Side-chain replacements in an antibody Fv modelled against a Clostridium PqqD family protein

The binder covered a largely helical surface of a PqqD family protein from Clostridium, extending over nearby loops and a stretch of strand near the N terminus. This surface mixed aromatic and aliphatic side chains with lysines and acidic residues. All structures and binding effects described here were computed by a structure prediction model, and none was measured at the bench.

Target sequence (possibly one domain of the protein): MNEVNVFYITGKKNLIFRKEGECFISFDPLALEFVKINLIGSEILYLISKKYEFSDILQYFVDKYNVDKKTIYGDLVEFLKRYTCLGIIYELLVYLKFPIGVLTDDVQFQK

Starting Fv: VH: QVQLVQSGAEVKKPGSSVKVSCKASGYTSTSNIIHWVRQAPGQGLEWIGYIQPTSGYTEYNQNFKDKATITADESTNTAYMELSSLRSEDTAFYFCARGPFPLDYWGQGTTVTVSS VL: DIQLTQSPSSLSASVGDRVTMSCKSSQSNEEFPFLDDMFAWYQQKPGKAPKLLIYWASKLQSGVPSRFSGSGSGTDFTLTISSLQPEDIATYYCHQYFDENTFGGGTKLEIK

Computed backbone of the complex, before any changes:
């Protein structure tokens, strides 16, 4: 039985996200640090963990929060560009049709 | 306007298989995810699984993992559900519906009857 | 496994009545609060496919009469028809539509 307060993303390394109070905590295996992820960022990552494609995630937020698509697109991109483990999940994001060119000008996320 | 058109009724013998199709037409600005839902005669709705046609990703209700196989052909906007090793208990209406969020568009349903 | 229990299983009311039906989830999504409202209501008439009425627990689908409303979060959800009309004869299903898609057993609504 999986813990009810945890979700996982499998990339080059397994990432674990545990609910702690009003946010999620994850261990960054590259920096060897715990990082705090707010609920919106955690919602984005959770949808990625469930293998939803970028266009579906975009529409999810448009529908749920009644926010225009352009604004949501910018917010998703900004969150992911700042996500320290972006390189660990890079191949998953390609599979899920994320706008990789916009997210990274660097080709070194996999290295 | 989105429409989901399903293949016609099927009458099958126990032990055989059946493949039901669900063709999407009209443009959607949201999602191509297709769900399959069963309704036995006089009974409630039962979720079978879904497919994301562009990636091929599928999820299944645990009760249907060994019964149903969901596939899709993105080039024809068609999803398929194959039911294997048919038993009389598989007699039901089978619906496709568009997700991933609420199921906002539904196919007309396909009757599958399994009898000797 | 999440189970949705609808009550009552059948219900009879007069035109103009306020009708309320309930859907109760066997599990809370407290640890994932963004899942608490991934809940929908469908109307199904005999021989027809279900029709979406309410999504995100309380949002009215386009084209659905405003007499329909939904409320609730977590484990307890309610569908309300503020003034029952003859065309509302149907079976109503609740649905939790994330990860473990689950339908309730249905509430059959009849008019006296």
């Amino acid at each position: 039985m999986n813990e009810v307060n945890v979700f996982y993303i499998t990339g080059k390394k397994n990432l674990i996200f545990r609910k702690e109070g009003e946010c999620f905590i994850s261990f960054d295996p590259l920096a060897l640090e715990f990082v705090k992820i707010n609920l919106i960022g955690s919602e984005i990552l959770y949808l990625i963990s469930k293998k939803y494609e970028f266009s579906d995630i975009l529409q999810y937020f448009v529908d749920k929060y009644n926010v225009d698509k352009k604004t949501i697109y910018g917010d998703l991109v900004e969150f992911l560009k700042r996500y320290t483990c972006l390189g660990i999940i890079y191949e998953l994001l390609v599979y899920l049709k994320f706008p990789i060119g916009v997210l990274t000008d660097d080709v070194q996320f996999q290295k | 306007q989105v429409q989901l058109v399903q293949s016609g009724a099927e009458v099958k013998k126990p032990g055989s298989s059946v493949k039901v199709s669900c063709k999407a037409s009209g443009y959607t600005s949201t999602s191509n995810i297709i769900h399959w839902v069963r309704q036995a005669p006089g009974q409630g709705l039962e979720w079978i699984g879904y497919i994301q046609p562009t990636s091929g990703y599928t999820e299944y209700n645990q009760n249907f993992k060994d019964k149903a196989t969901i596939t899709a052909d993105e080039s024809t906007n068609t999803a398929y559900m194959e039911l294997s090793s048919l038993r009389s208990e598989d007699t039901a209406f089978y619906f496709c519906a568009r997700g991933p969020f609420p199921l906002d568009y539904w196919g007309q349903g396909t009757t599958v009857t399994v009898s000797s | 496994d999440i189970q949705l229990t609808q009550s009552p299983s059948s219900l009879s009311a007069s035109v103009g009545d306020r009708v309320t039906m309930s859907c109760k989830s066997s599990q809370s999504n407290e640890e994932f609060p963004f899942l608490d409202d991934m809940f929908a209501w469908y109307q199904q008439k005999p021989g027809k496919a279900p029709k979406l009425l309410i999504y995100w627990a309380s949002k009215l689908q386009s084209g659905v009469p405003s007499r329909f409303s939904g409320s609730g979060s977590g484990t307890d959800f309610t569908l309300t028809i503020s003034s029952l009309q003859p065309e509302d004869i149907a079976t109503y299903y609740c649905h939790q539509y994330f990860d473990e898609n689950t339908f309730g057993g249905g509430t059959k609504l009849e008019i006296k």

Residues are numbered sequentially along each chain rather than by an antibody scheme, and binder residues are marked heavy or light. Each variant carried one replacement and was compared with the parent sequence, meaning the best design up to that point.

Variant 1. Heavy F101I, in CDR-H3, was predicted to weaken binding greatly. In the parent sequence, the phenylalanine lay against target Y60, on a helix. The variant could not be placed reliably on the target, so the isoleucine's contacts were unknown. Isoleucine is also hydrophobic, but it is shorter and branches near the backbone, and it probably could not reproduce the broad contact between aromatic rings. The starting design was kept.

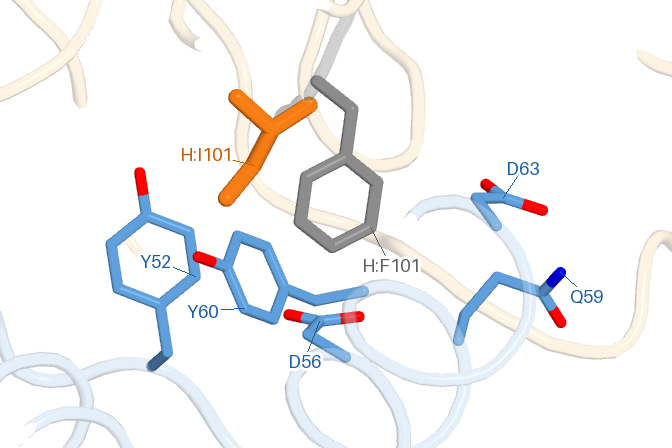
Heavy F101I is shown with target Y52, D56 and Y60, with the old side chain in gray, the new one in orange and target residues in blue. In every panel, a dashed line is a polar contact in that particular model; the text counts only contacts that most of the models share.

Variant 2. Light F32L, in CDR-L1, scored far below the parent sequence. The phenylalanine had rested in a patch formed by target N5, V6, F7, F24 and Y46, where strand residues met a helix. With leucine, the model settled on no dependable arrangement of the complex. A patch this rich in aromatic residues may need the size and flat face of a ring, and leucine was not carried forward.

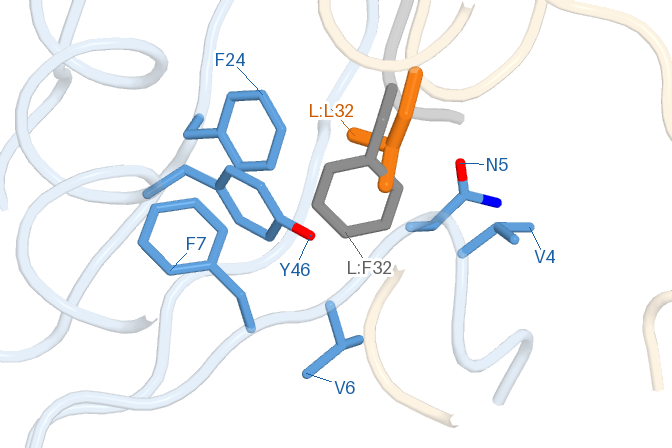
Light F32L is shown beside target N5, V6, F7, F24 and Y46.

Variant 3. Heavy S55F, in CDR-H2, was predicted to be strongly deleterious. The serine had touched target Y95, hydrogen-bonded through its backbone to target E53 and Y95, and offered its hydroxyl to E53. Phenylalanine removed that hydroxyl and added bulk, but the modelled complex was too uncertain to show whether either change was responsible. The parent sequence was unchanged.

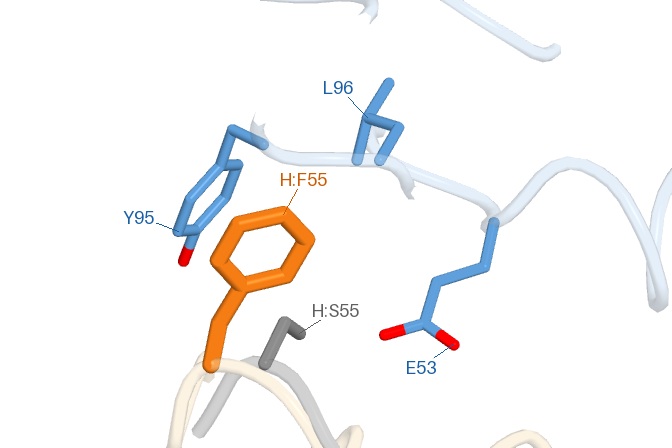
Heavy S55F is laid onto the earlier design's pose, near target E53, Y95 and L96.

Variant 4. Heavy S55Y was predicted to strengthen binding. The serine's hydrogen bonds gave way to a ring that lay against target K51, L92 and Y95. Nearby, heavy T30 reached target D56, and heavy S31 gained contact with target E53 and a backbone hydrogen bond to D56, while light D37 lost its salt bridge to target K64. Added nonpolar contact and a closer fit of CDR-H1 plausibly outweighed the losses, although the contacts did not explain why phenylalanine had fared so differently. This variant became the parent sequence.

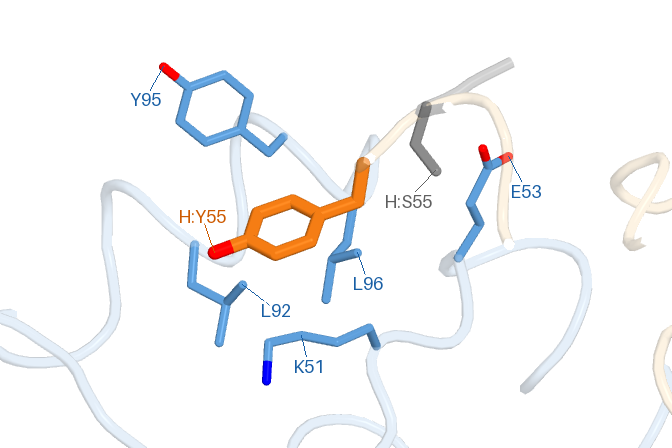
Heavy S55Y is shown with target K51, E53, L92 and Y95.

Variant 5. With light E31Y, in CDR-L1, predicted affinity decreased. The glutamate had touched target N5, whereas the tyrosine spread across target V4, N5 and K19. Elsewhere, heavy T30 and S31 lost contacts with target D56 and E53, and light D99 lost a hydrogen bond to target Y46. The wider local contact may have come at the cost of the overall fit, or of a useful negative charge near target K19. Glutamate was retained.

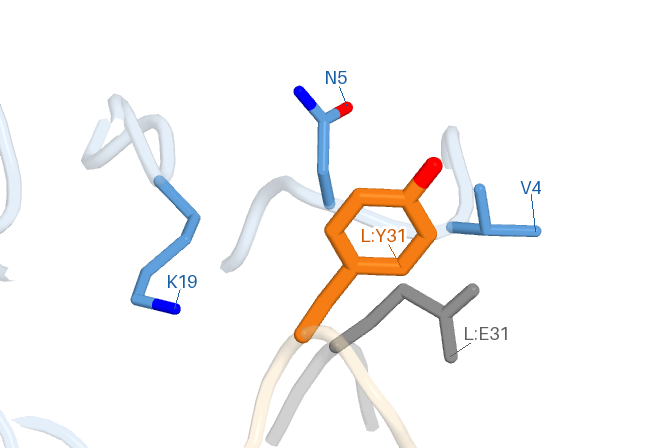
Light E31Y is shown next to target V4, N5 and K19.

Variant 6. Heavy Y50M, at the start of CDR-H2, was predicted to destabilize the complex. The tyrosine had only grazed target K50 and Y52, and the methionine made no consistent contact with the target. The hydrogen bond from light D99 to target Y46 also disappeared. With so little direct contact at stake, the ring may have mattered mainly as a support for neighbouring binder loops. The replacement was dropped.

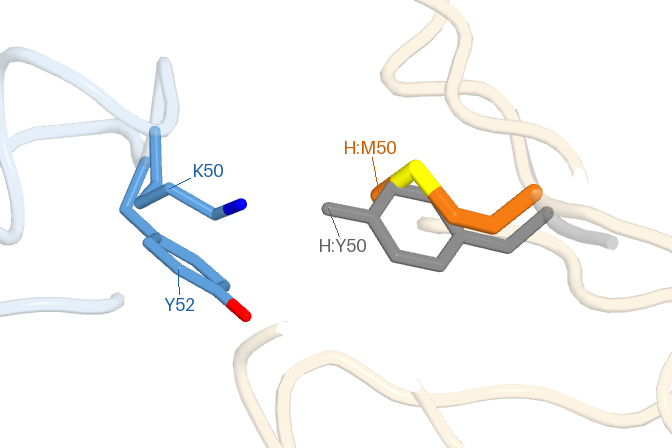
Heavy Y50M is shown with target K50 and Y52.

Variant 7. Light P33M, in CDR-L1, was predicted to weaken binding by a wide margin. The proline had contacted target K19 and L39. The methionine instead entered the patch of target N5, V6, F7, F24 and Y46, while light E31 and F32 both lost touch with N5. Heavy Y50 gained a hydrogen bond to the backbone of target K50, and heavy T30 left target Q59. Proline restricts backbone motion, so its removal probably let the loop rearrange, with methionine competing for the site of light F32. Proline stayed.

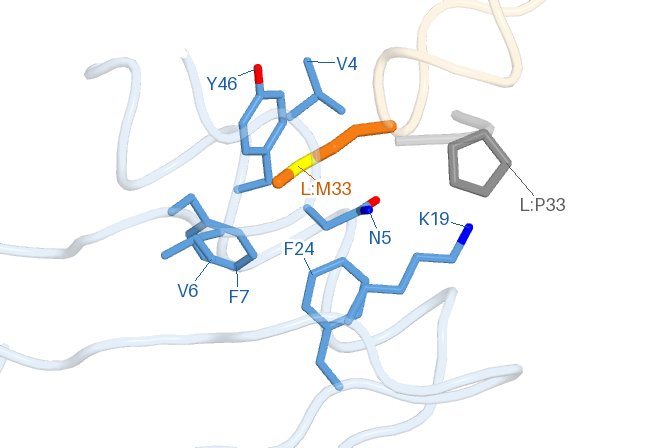
Light P33M is shown among target N5, V6, F7, K19, F24 and Y46.

Variant 8. Light F32E scored below the parent sequence. The ring's contacts with target N5, F24 and Y46 were exchanged for a hydrogen bond to Y46. Light P33 took over contact with N5 from light E31, heavy F101 lost target L47, and heavy E59 lost a salt bridge to target K50. Together with the leucine result, this suggested that the patch preferred an aromatic ring, though the contacts did not explain why the charged residue cost less than leucine. Phenylalanine was kept.

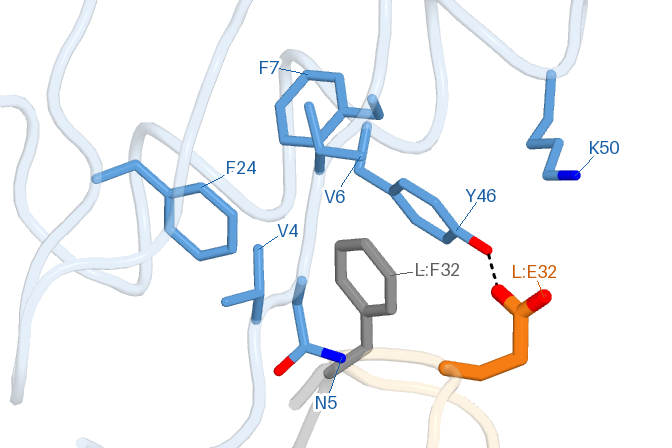
Light F32E is shown with target N5, F24 and Y46.

Variant 9. For heavy S29L, in CDR-H1, predicted affinity fell sharply. The serine had formed a backbone hydrogen bond to target S55, and the variant gave no trustworthy model of the complex. Leucine has the same backbone groups, so any effect on that bond would have been indirect, perhaps through a bulkier side chain reshaping the loop. The parent sequence stood.

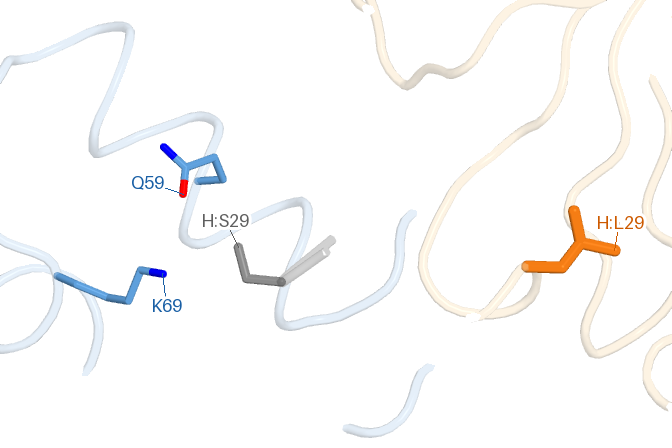
Heavy S29L is laid onto the earlier design's pose, near target Q59 and K69.

Variant 10. Light K59D, in CDR-L2, was predicted to destabilize the complex severely. The lysine had donated a hydrogen bond to the backbone of target D63. The position of the aspartate variant on the target remained unresolved. Aspartate is much shorter, cannot ordinarily donate such a bond, and would bring negative charge toward an acidic residue, any of which could account for the result. Lysine was retained.

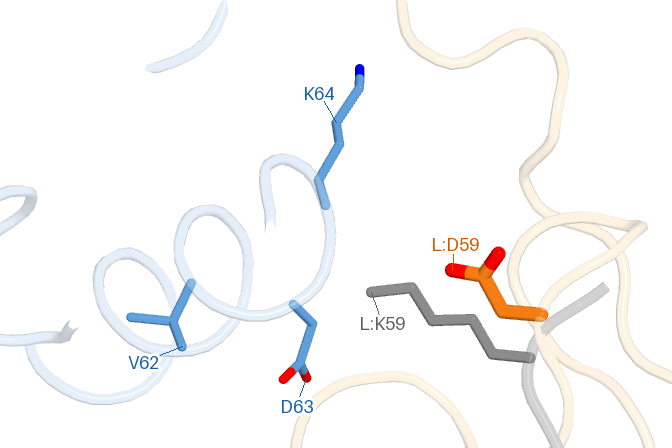
Light K59D is shown beside target D63 and K64.

Variant 11. Light M38W, in CDR-L1, was predicted to be beneficial. Methionine had reached only target Y60, whereas tryptophan spanned target L47, Y52 and Y60. Salt bridges formed from light D37 to target K64 and from light K59 to target D63, and light E31 gained a backbone hydrogen bond to target K19. In exchange, heavy E59 lost its salt bridge to target K50, light P33 left K19, and light F34 left target F24. The broad indole probably filled a hydrophobic hollow that methionine had only partly occupied. This variant, which also carried heavy S55Y, became the parent sequence.

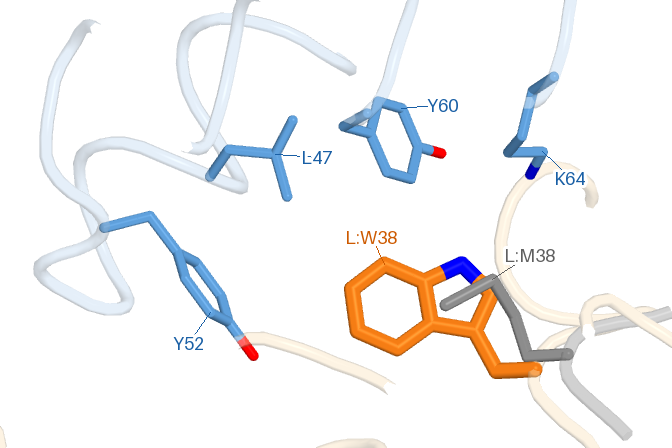
Light M38W is shown with target L47, Y52 and Y60.

Variant 12. Light Y97W, in CDR-L3, was predicted to weaken binding. The tyrosine had just brushed target Y52, and the tryptophan leaned on target K50. Heavy Y50, heavy Q52 and light W38 gained contacts with target K50, K51 and Y46, respectively. However, heavy S29 lost its hydrogen bond to target S55, and heavy T30 came away from target D56 and Q59. The larger ring may have tilted the Fv enough to loosen CDR-H1. Tyrosine stayed.

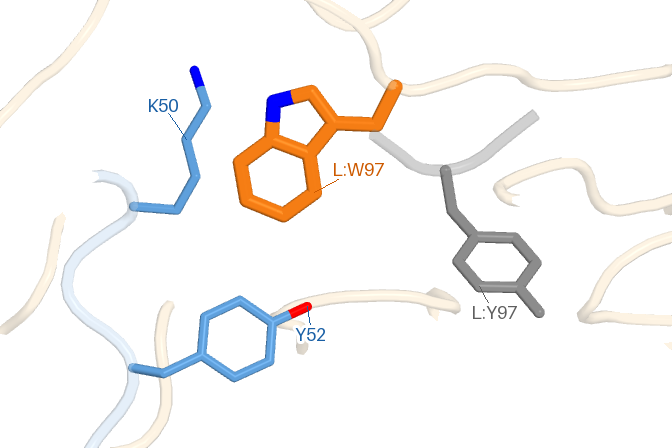
Light Y97W is shown near target K50 and Y52.

Variant 13. Light E31R scored far below the parent sequence. The glutamate had lain against target V4 and N5, with a backbone hydrogen bond to target K19. No reliable binding mode emerged with arginine. Removing the negative charge with tyrosine had been unfavorable and reversing it was more so, a pattern consistent with an electrostatic influence of K19, although no salt bridge was seen there. Glutamate was again retained.

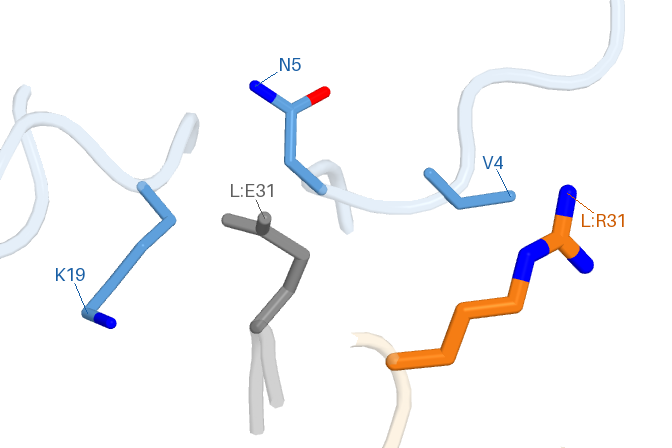
Light E31R is laid onto the earlier design's pose, beside target V4, N5 and K19.

Variant 14. Heavy Y55V was predicted to be roughly neutral. Valine kept the contacts with target K51 and Y95 but fell short of target L92, while light Y55 and K59 gained contact with target D63. Neither a ring nor a hydroxyl therefore seemed essential at heavy position 55. Contact with K51 and Y95 may have been sufficient, which still left the phenylalanine result unexplained. With no clear gain, the parent sequence kept tyrosine.

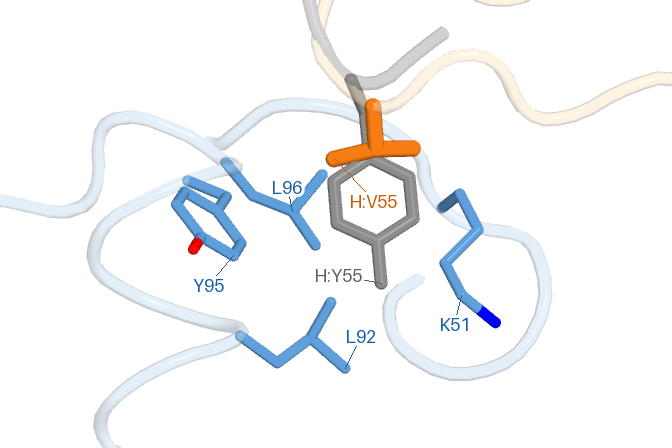
Heavy Y55V is shown with target K51, L92 and Y95.

Variant 15. Heavy Y57D, in CDR-H2, left predicted affinity about the same. The tyrosine had lain along target K51, and the aspartate preserved that contact and added a salt bridge. Light K59 gained contact with target D63, while light D99 lost its hydrogen bond to target Y46. An exposed ion pair pays for displacing water, so it may have done no more than compensate for the ring and the lost bond. The replacement was not adopted.

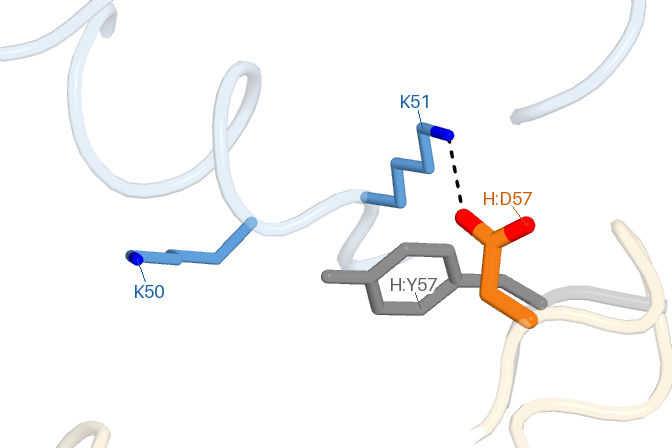
Heavy Y57D is shown next to target K50 and K51.

The best design overall was variant 11, combining heavy S55Y and light M38W. It scored far above the starting design, and its interface was predicted with confidence.

Final Fv: VH: QVQLVQSGAEVKKPGSSVKVSCKASGYTSTSNIIHWVRQAPGQGLEWIGYIQPTYGYTEYNQNFKDKATITADESTNTAYMELSSLRSEDTAFYFCARGPFPLDYWGQGTTVTVSS VL: DIQLTQSPSSLSASVGDRVTMSCKSSQSNEEFPFLDDWFAWYQQKPGKAPKLLIYWASKLQSGVPSRFSGSGSGTDFTLTISSLQPEDIATYYCHQYFDENTFGGGTKLEIK

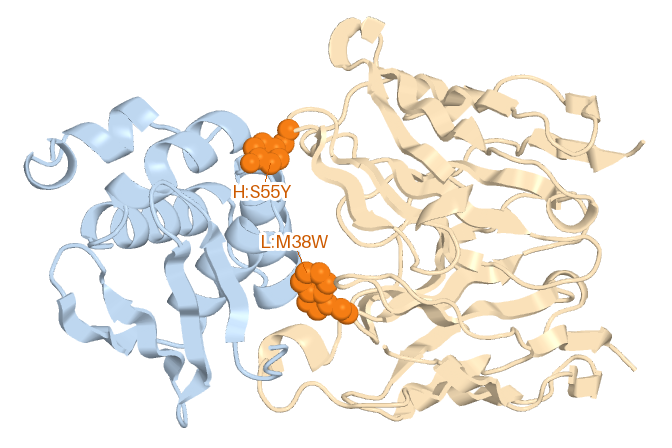
The whole final complex is shown with the target in pale blue, the binder in pale orange and the side chains that differ from the start as orange spheres.

Against this target, the predictions favored aromatic side chains on its hydrophobic patches: phenylalanine at light 32 against target V6, F7, F24 and Y46, tryptophan at light 38 across target L47, Y52 and Y60, and phenylalanine at heavy 101 against target Y52 and Y60. Around these, they favored glutamate at light 31 near target K19, lysine at light 59 facing target D63, proline at light 33 and a small serine at heavy 29. Light D37 and D99 paired with target K64 and K50, and heavy S31, Q52 and T54 hydrogen-bonded to target E53 or D56, although these positions were not varied.

There was more freedom beside target K51, where heavy 55 accepted tyrosine or valine, though not phenylalanine, and heavy 57 accepted tyrosine or aspartate. The predictions disfavored non-aromatic substitutes at light 32 and heavy 101, charge reversal at light 31 or 59, and the replacements tried for the tyrosines at heavy 50 and light 97. Added bulk was favored where it reached a hydrophobic patch and left the surrounding loops largely in contact with the target.